# Side-chain swaps in a nanobody against a bacterial nuclear transport factor 2 family protein

The starting design is a nanobody that sits across a helix and neighbouring strands of the target, a bacterial nuclear transport factor 2 family protein. All structures and outcomes here are computed, and none has been checked in the laboratory.

Target: MTQAEGTQPLDELIEAVHWYFDALYEGDAELFAKVMHPRVRLFSATDEPMVELDLPTYMDIVRNRPSPASRNDPRHDRVLSIEVATPTTAHVRVQDAVLPKMFTDDLTFLRVDGQWKIVSKVWHYVLAEPGAPKV

Starting nanobody: QVQLQESGGGLVQAGGSLRLSCAASGRTESIVLMGWFRQAPGKEREFVAAILWDGEGTNYADSVKGRFTISRDNAKNTVYLQMNSLKPEDTAVYYCAALLFPGRGSSKKYWGQGTQVTVSS

In silico complex, binder last:
């Protein structure tokens, strides 16, 4: 069976989300660049001042921190909700971790050139334990 | 390996209902998505419905929206397809599918053997 015959929009979107999880866990900036649109914007108001990042800045952060994999952290990846609203738009809410930070991410996707790409990531984090170091 | 076993197919008159079941067994802990496809004679296999295995999310083909409902029972590792207002054009072999992410690097898709649904006019 070809992938086109046995594939539906949720399949492709879920694969993109799991590549996002893998990129986060491994600290793989190049994999992030494959799943994120080059013009993606990333925002959070958990900290002050509000965080706003573009893709090159985010990739540098990822490259310059210890990855969860390098610390042998348990994975906390979970898809909380997923919706393909139109042929070119989707929203996915996920949980993931770069401990001690536990994230809830709102990911907005566009389908561009036959691929689902993240164009917006908006997150909030909580700390896994009281008093854990901030990174 | 995951094994998928469909049941609930049969012959029904147009306007009737059927409920399909698909039980997953084996190494099911990596299932992320389950769904249904169908193949009518002489046509390509087409998507019918999918459900996120842990979390909220469903998707339906336009041709079945409003008539078919996908649901799941995680305790039984089972997905269901409630098919209402059946039409002769719904006649097909219905296949259960599961998408797994067992580890880094790749997804895997598993298929059941199929169950025949025949809708008489």
């Amino acid at each position: 069976m070809t992938q086109a015959e046995g594939t539906q929009p949720l399949d492709e979107l879920i694969e993109a989300v799991h590549w996002y999880f893998d990129a986060l866990y491994e600290g793989d900036a190049e994999l992030f660049a494959k799943v994120m649109h080059p013009r993606v914007r990333l925002f959070s108001a958990t900290d002050e001042p509000m965080v706003e990042l573009d893709l090159p800045t985010y990739m540098d952060i990822v490259r310059n921190r210890p990855s969860p994999a390098s610390r042998n952290d348990p994975r906390h990846d979970r898809v909380l909700s997923i919706e393909v609203a139109t042929p070119t738009t989707a929203h996915v809410r996920v949980q993931d971790a770069v401990l001690p930070k536990m994230f809830t991410d709102d990911l907005t996707f566009l389908r561009v050139d036959g691929q689902w790409k993240i164009v917006s990531k908006v997150w909030h984090y909580v700390l896994a334990e009281p008093g854990a170091p901030k990174v | 390996q995951v094994q998928l076993q469909e049941s609930g197919g049969g012959l029904v008159q147009a306007g009737g209902s059927l409920r399909l079941s698909c039980a997953a067994s084996g190494r099911t802990e990596s299932i992320v998505l389950m769904g249904w496809f169908r193949q009518a004679p002489g046509k390509e296999r087409e998507f019918v419905a999918a459900i996120l295995w842990d979390g909220e999310g469903t998707n339906y083909a336009d041709s079945v929206k409003g008539r078919f409902t996908i649901s799941r029972d995680n305790a039984k590792n089972t997905v269901y397809l409630q098919m209402n207002s059946l039409k002769p054009e719904d006649t097909a072999v219905y296949y259960c599918a599961a998408l797994l992410f067992p580890g880094r690097g790749s997804s895997k898709k598993y298929w059941g053997q199929g169950t025949q649904v025949t809708v008489s006019s």

Numbering runs sequentially along each chain, without an antibody scheme. The binder's CDR1 and CDR3 cover the target helix around Leu10 to His18, CDR2 lies along the strand from Arg78 to Ile82, and the framework meets the target's N-terminal tail. Each variant is compared with the baseline, the best design so far.

## F101W

What does tryptophan do at CDR3 position 101? It outperforms the start in silico and becomes the baseline. Phe101 packed against the target's Glu15 and His18, whereas Trp101 keeps only His18. A broader ring may cover that histidine better, though the contacts alone do not explain the gain.

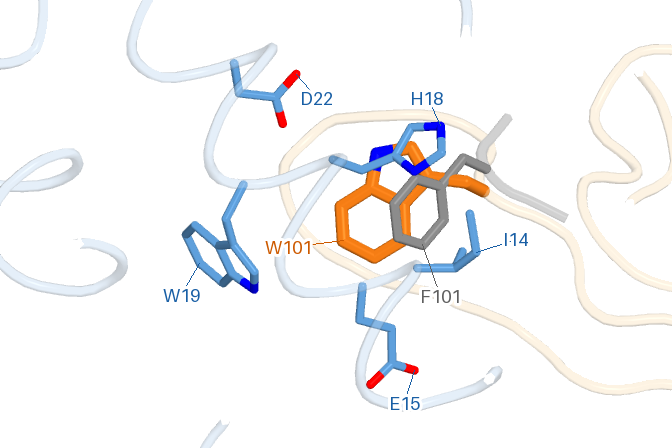
F101W near the target's Glu15 and His18, with the old side chain gray, the new one orange and target residues blue. In every panel, a dashed line is a polar contact in that particular model; only those that persist from model to model count as bonds in the text.

## N59E

How does glutamate fare at CDR2 position 59? Predicted affinity is lower. Glu59 still touches the target's Leu10 but loses asparagine's hydrogen bond to Gln8, a plausible cost of trading an amide for a longer, charged group.

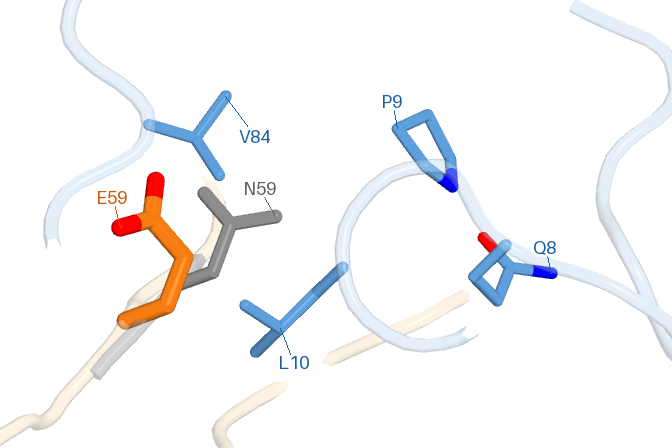
N59E beside the target's Gln8 and Leu10.

## L52F and G105P

What follows from phenylalanine in CDR2 and proline in CDR3? The variant underperforms badly in silico, with no reliable placement. The binder's Leu52 had rested on the target's Val79 and Ile82, and Gly105 had made a backbone hydrogen bond to Asp22. Either swap could be responsible.

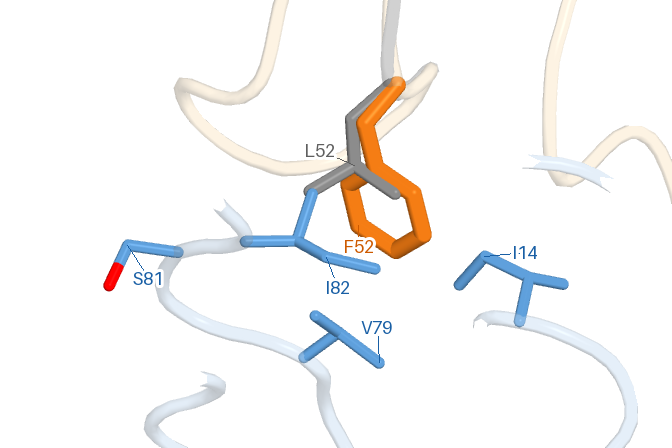
L52F laid onto the earlier pose, near the target's Val79 and Ile82.

## W101Q

What happens with glutamine at 101? Predicted affinity falls. Gln101 still meets the target's His18, but the binder's Val32 no longer does. A flexible amide probably covers this surface less well than a ring.

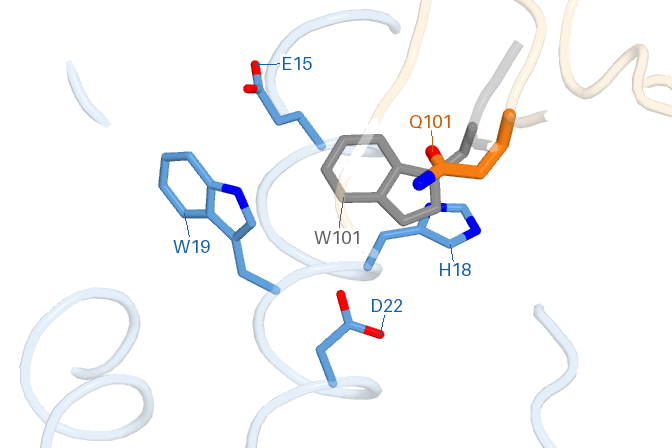
W101Q near the target's His18 and Trp19.

## G57Y

How does tyrosine fare at CDR2 position 57? Predicted affinity is far lower, and the model cannot settle on a pose. Gly57 only grazed the target's Ile82, so a ring may crowd the strand or distort the loop.

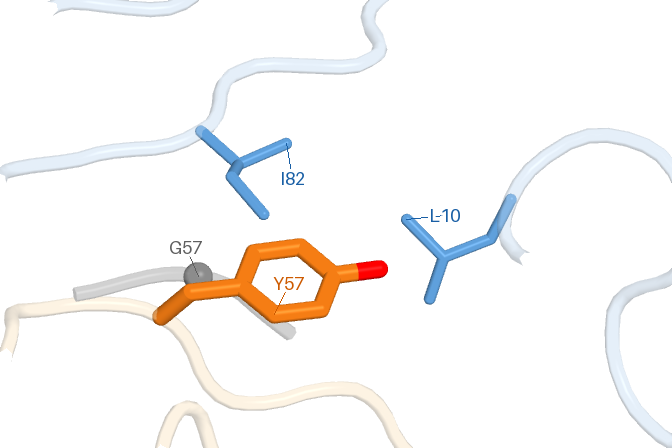
G57Y near the target's Leu10 and Ile82.

## L52M

And methionine at 52? It underperforms by a wide margin in silico, leaving no trustworthy pose. Methionine is also hydrophobic, which suggests that leucine's particular shape matters against the target's Val79 and Ile82.

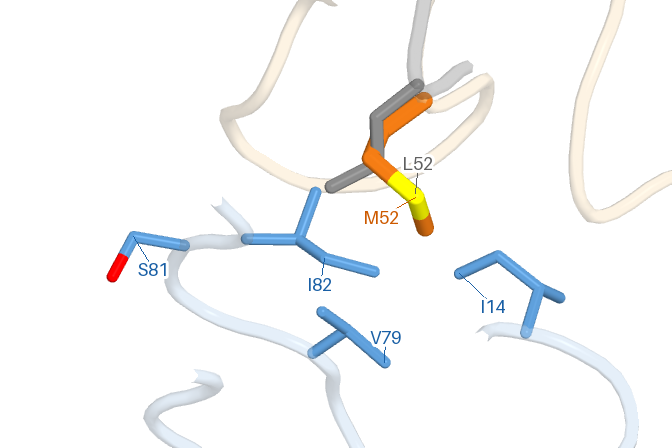
L52M near the target's Val79 and Ile82.

## W101S

What does serine do at 101? The variant underperforms in silico. Ser101 scarcely reaches the target's His18, and the binder's Ser107 loses its hydrogen bond to Glu15. Serine seems too small to replace the ring's packing.

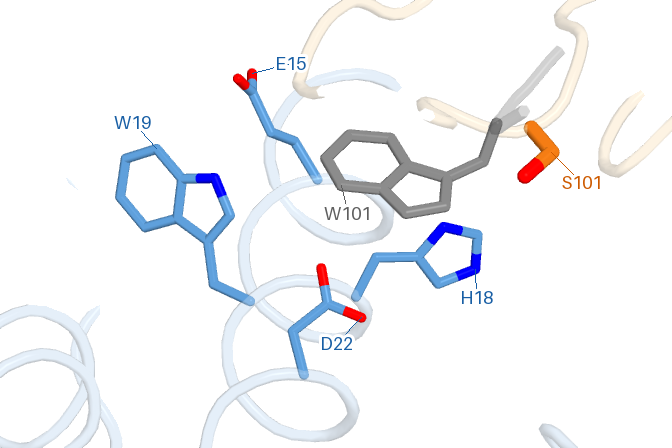
W101S near the target's Glu15 and His18.

## D54E and G55V

What comes of swapping these CDR2 neighbours together? Predicted affinity drops sharply, and the placement becomes uncertain. The binder's Asp54 had formed a salt bridge with the target's Arg78, while Gly55 brushed Val79 and Leu80. A longer acid or a branched side chain might disturb the loop, but the effects cannot be separated.

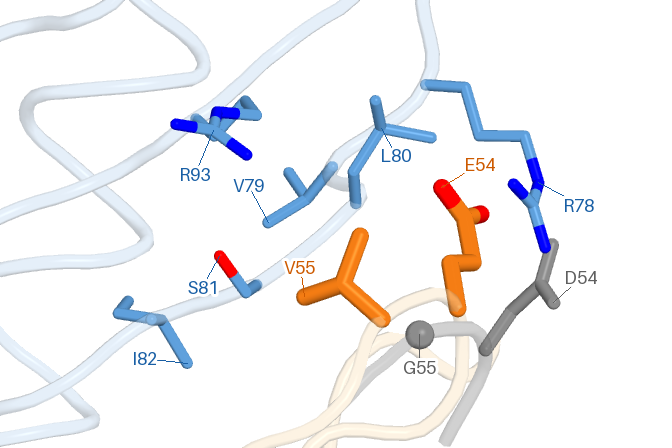
D54E and G55V laid onto the earlier pose, beside the target's Arg78, Val79 and Leu80.

## L33F

How does phenylalanine fare at CDR1 position 33? It heavily underperforms in silico. Phe33 keeps leucine's contacts with the target's Leu10 and Ile14 and adds Ile82, but the pose shifts and the binder's Leu52 loses Ile82. The ring appears to displace its neighbour.

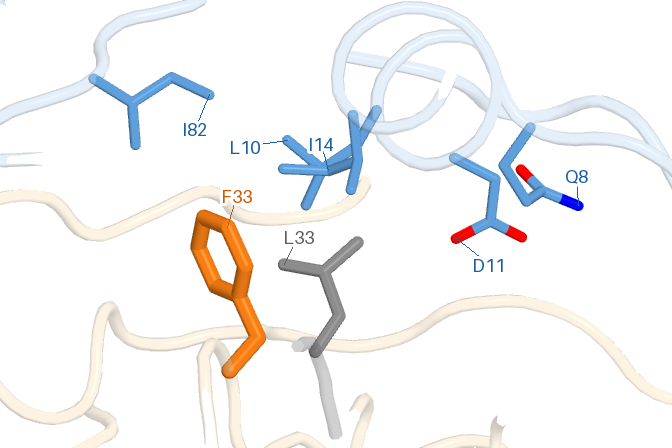
L33F among the target's Leu10, Ile14 and Ile82.

## G55D and G105N

What if both glycines become polar residues? Predicted affinity is much lower. Asp55 presses against the target's Arg78 and Val79, while the binder's Asp54 loses its salt bridge to Arg78. Asn105 gives up the backbone bond to the target's Asp22 and only skims Trp19 and Leu31. Either loss could contribute.

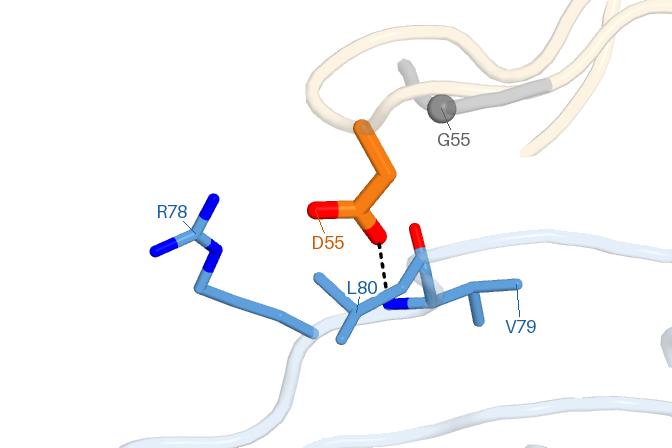
G55D beside the target's Arg78, Val79 and Leu80.

## K109Y

What does tyrosine do at CDR3 position 109? The variant greatly underperforms in silico and has no dependable pose. Lys109 had formed a salt bridge with the target's Asp11 and a hydrogen bond to the Gly6 backbone. Neutral tyrosine cannot supply that charge pairing, a likely reason.

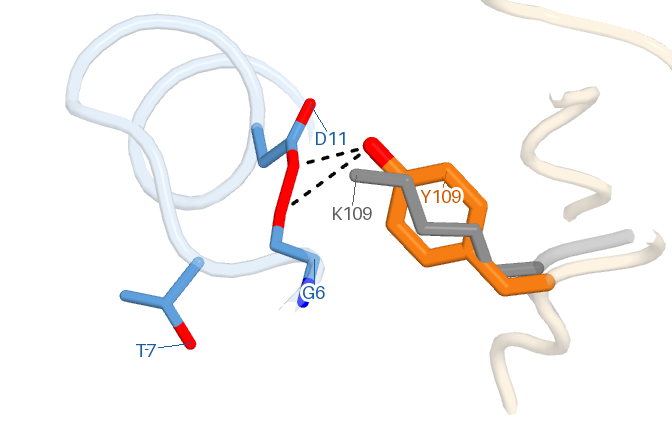
K109Y near the target's Gly6 and Asp11.

## L52Y and G105I

How do tyrosine at 52 and isoleucine at 105 fare together? Predicted affinity plunges, with no convincing placement. Tyrosine may be too bulky for leucine's seat on the target's Val79 and Ile82, or isoleucine may upset the backbone that bonded to Asp22.

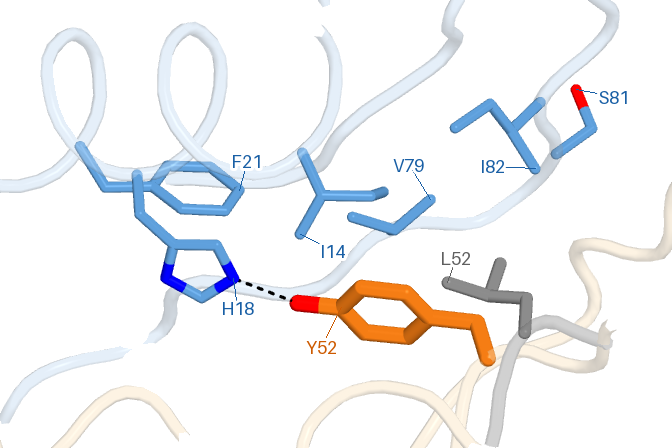
L52Y near the target's Ile14, Val79 and Ile82.

## G55Y

What about tyrosine at 55 alone? It underperforms severely in silico, and the pose is unresolved. Gly55 lay lightly against the target's Val79 and Leu80. Every replacement so far has accompanied a large loss, suggesting that the loop needs glycine's small size or backbone freedom.

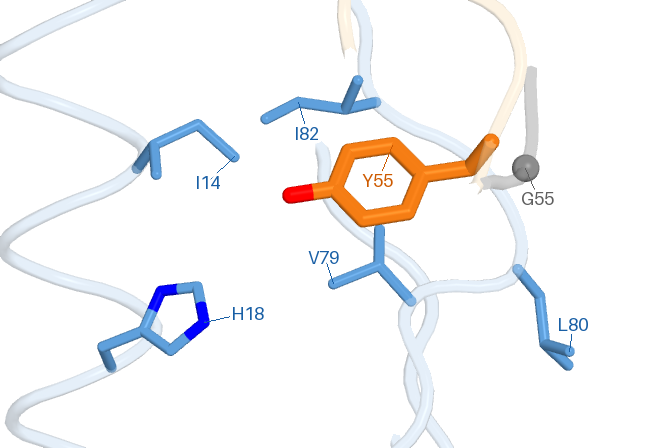
G55Y near the target's Val79 and Leu80.

## N59S and K109R

What do serine at 59 and arginine at 109 bring? Predicted affinity is lower. Arg109 preserves lysine's bonds to the target's Gly6 and Asp11, while Ser59 keeps Leu10 but loses the hydrogen bond to Gln8. That echoes N59E, although neither swap is isolated here.

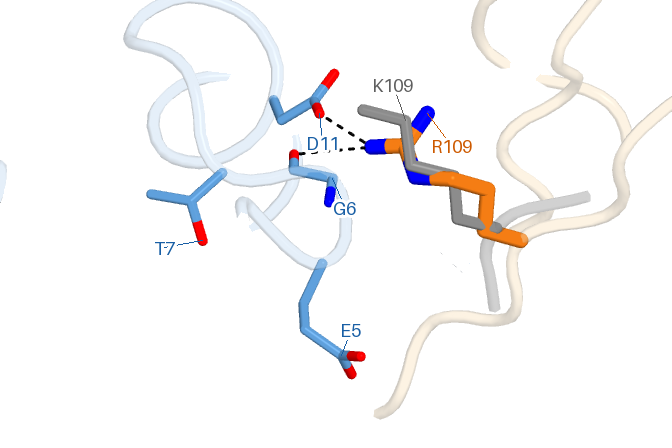
K109R near the target's Gly6 and Asp11.

## L33I and G105R

What results from isoleucine at 33 and arginine at 105? The pair outperforms the baseline in silico, and both swaps carry forward. Like leucine, Ile33 packs against the target's Leu10 and Ile14. Arg105 keeps the backbone bond to the target's Asp22 and adds salt bridges to Glu26 and Asp28. Positive charge plausibly suits this acidic patch, but neither swap can take sole credit.

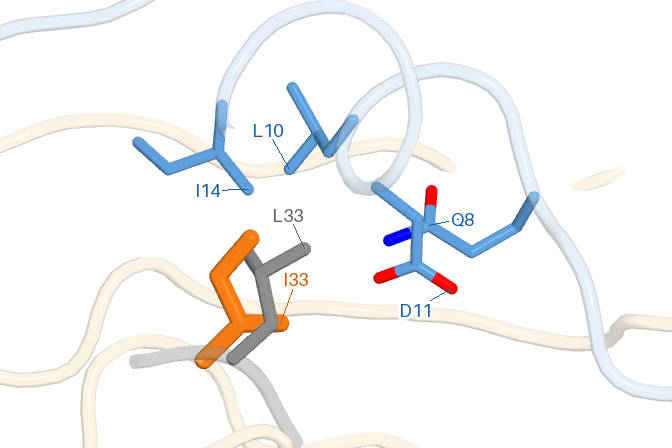
L33I beside the target's Leu10 and Ile14.

## L52I

How does isoleucine fare at 52? Predicted affinity declines. Leu52 touches the target's Val79, Ser81 and Ile82 in this baseline, while Ile52 retains only Ile82. Branching closer to the backbone seems to shorten its reach.

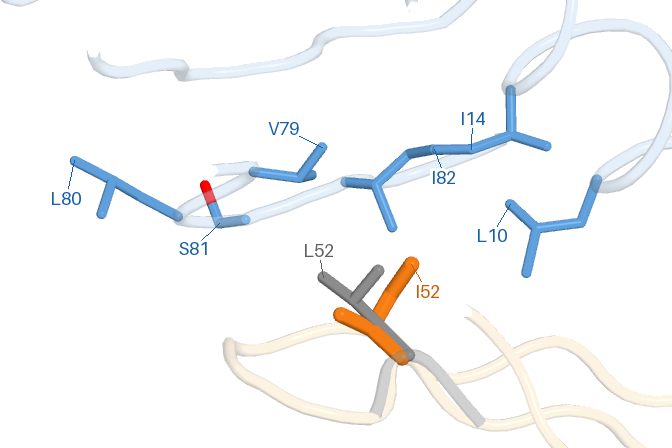
L52I beside the target's Val79, Ser81 and Ile82.

## W101Y

What does tyrosine do at 101? Predicted affinity is higher, and the swap is kept. Trp101 had packed against the target's Ile14, His18 and Phe21 and hydrogen-bonded to His18. Tyr101 lies against His18 and Trp19 and hydrogen-bonds to Asp22, probably benefiting from a ring with a polar tip. The binder's Arg105 now also touches the target's Leu31.

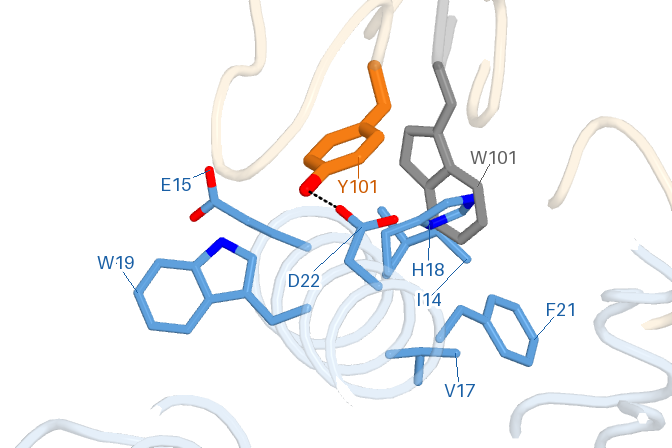
W101Y near the target's His18, Trp19 and Asp22.

## What the target wants

The best design carries L33I, F101Y and G105R relative to the start. It far outperforms the start in silico, with a confidently modelled interface.

Final nanobody: QVQLQESGGGLVQAGGSLRLSCAASGRTESIVIMGWFRQAPGKEREFVAAILWDGEGTNYADSVKGRFTISRDNAKNTVYLQMNSLKPEDTAVYYCAALLYPGRRSSKKYWGQGTQVTVSS

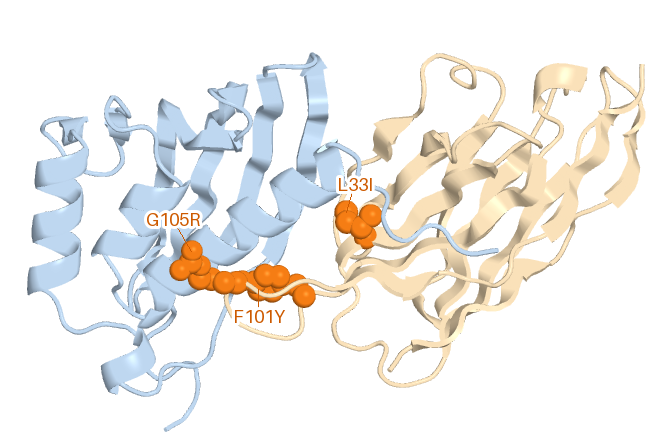
The final complex, with the target pale blue, the binder pale orange and side chains that differ from the start as orange spheres.

The predictions favor a hydrophobic centre with closely fitted shapes: isoleucine or leucine at binder position 33 against the target's Leu10 and Ile14, and leucine at 52 against Val79 and Ile82. Position 101 prefers an aromatic ring over the target's His18, ideally tyrosine, which also bonds to Asp22.

Around that centre, they favor keeping the binder's Asn59 for the target's Gln8, and Lys109 for Asp11 and the Gly6 backbone. The binder's Glu56, never swapped, makes backbone bonds with the target's Leu80 and Ile82. Arg105 was favored only together with Ile33, and it finally rests on the target's Trp19 and Leu31, so its earlier salt bridges may not be essential.

The predictions argue against replacing the binder's Leu52 or Gly55, putting rings at 33, 57 or 109, and using non-aromatic polar side chains at 101.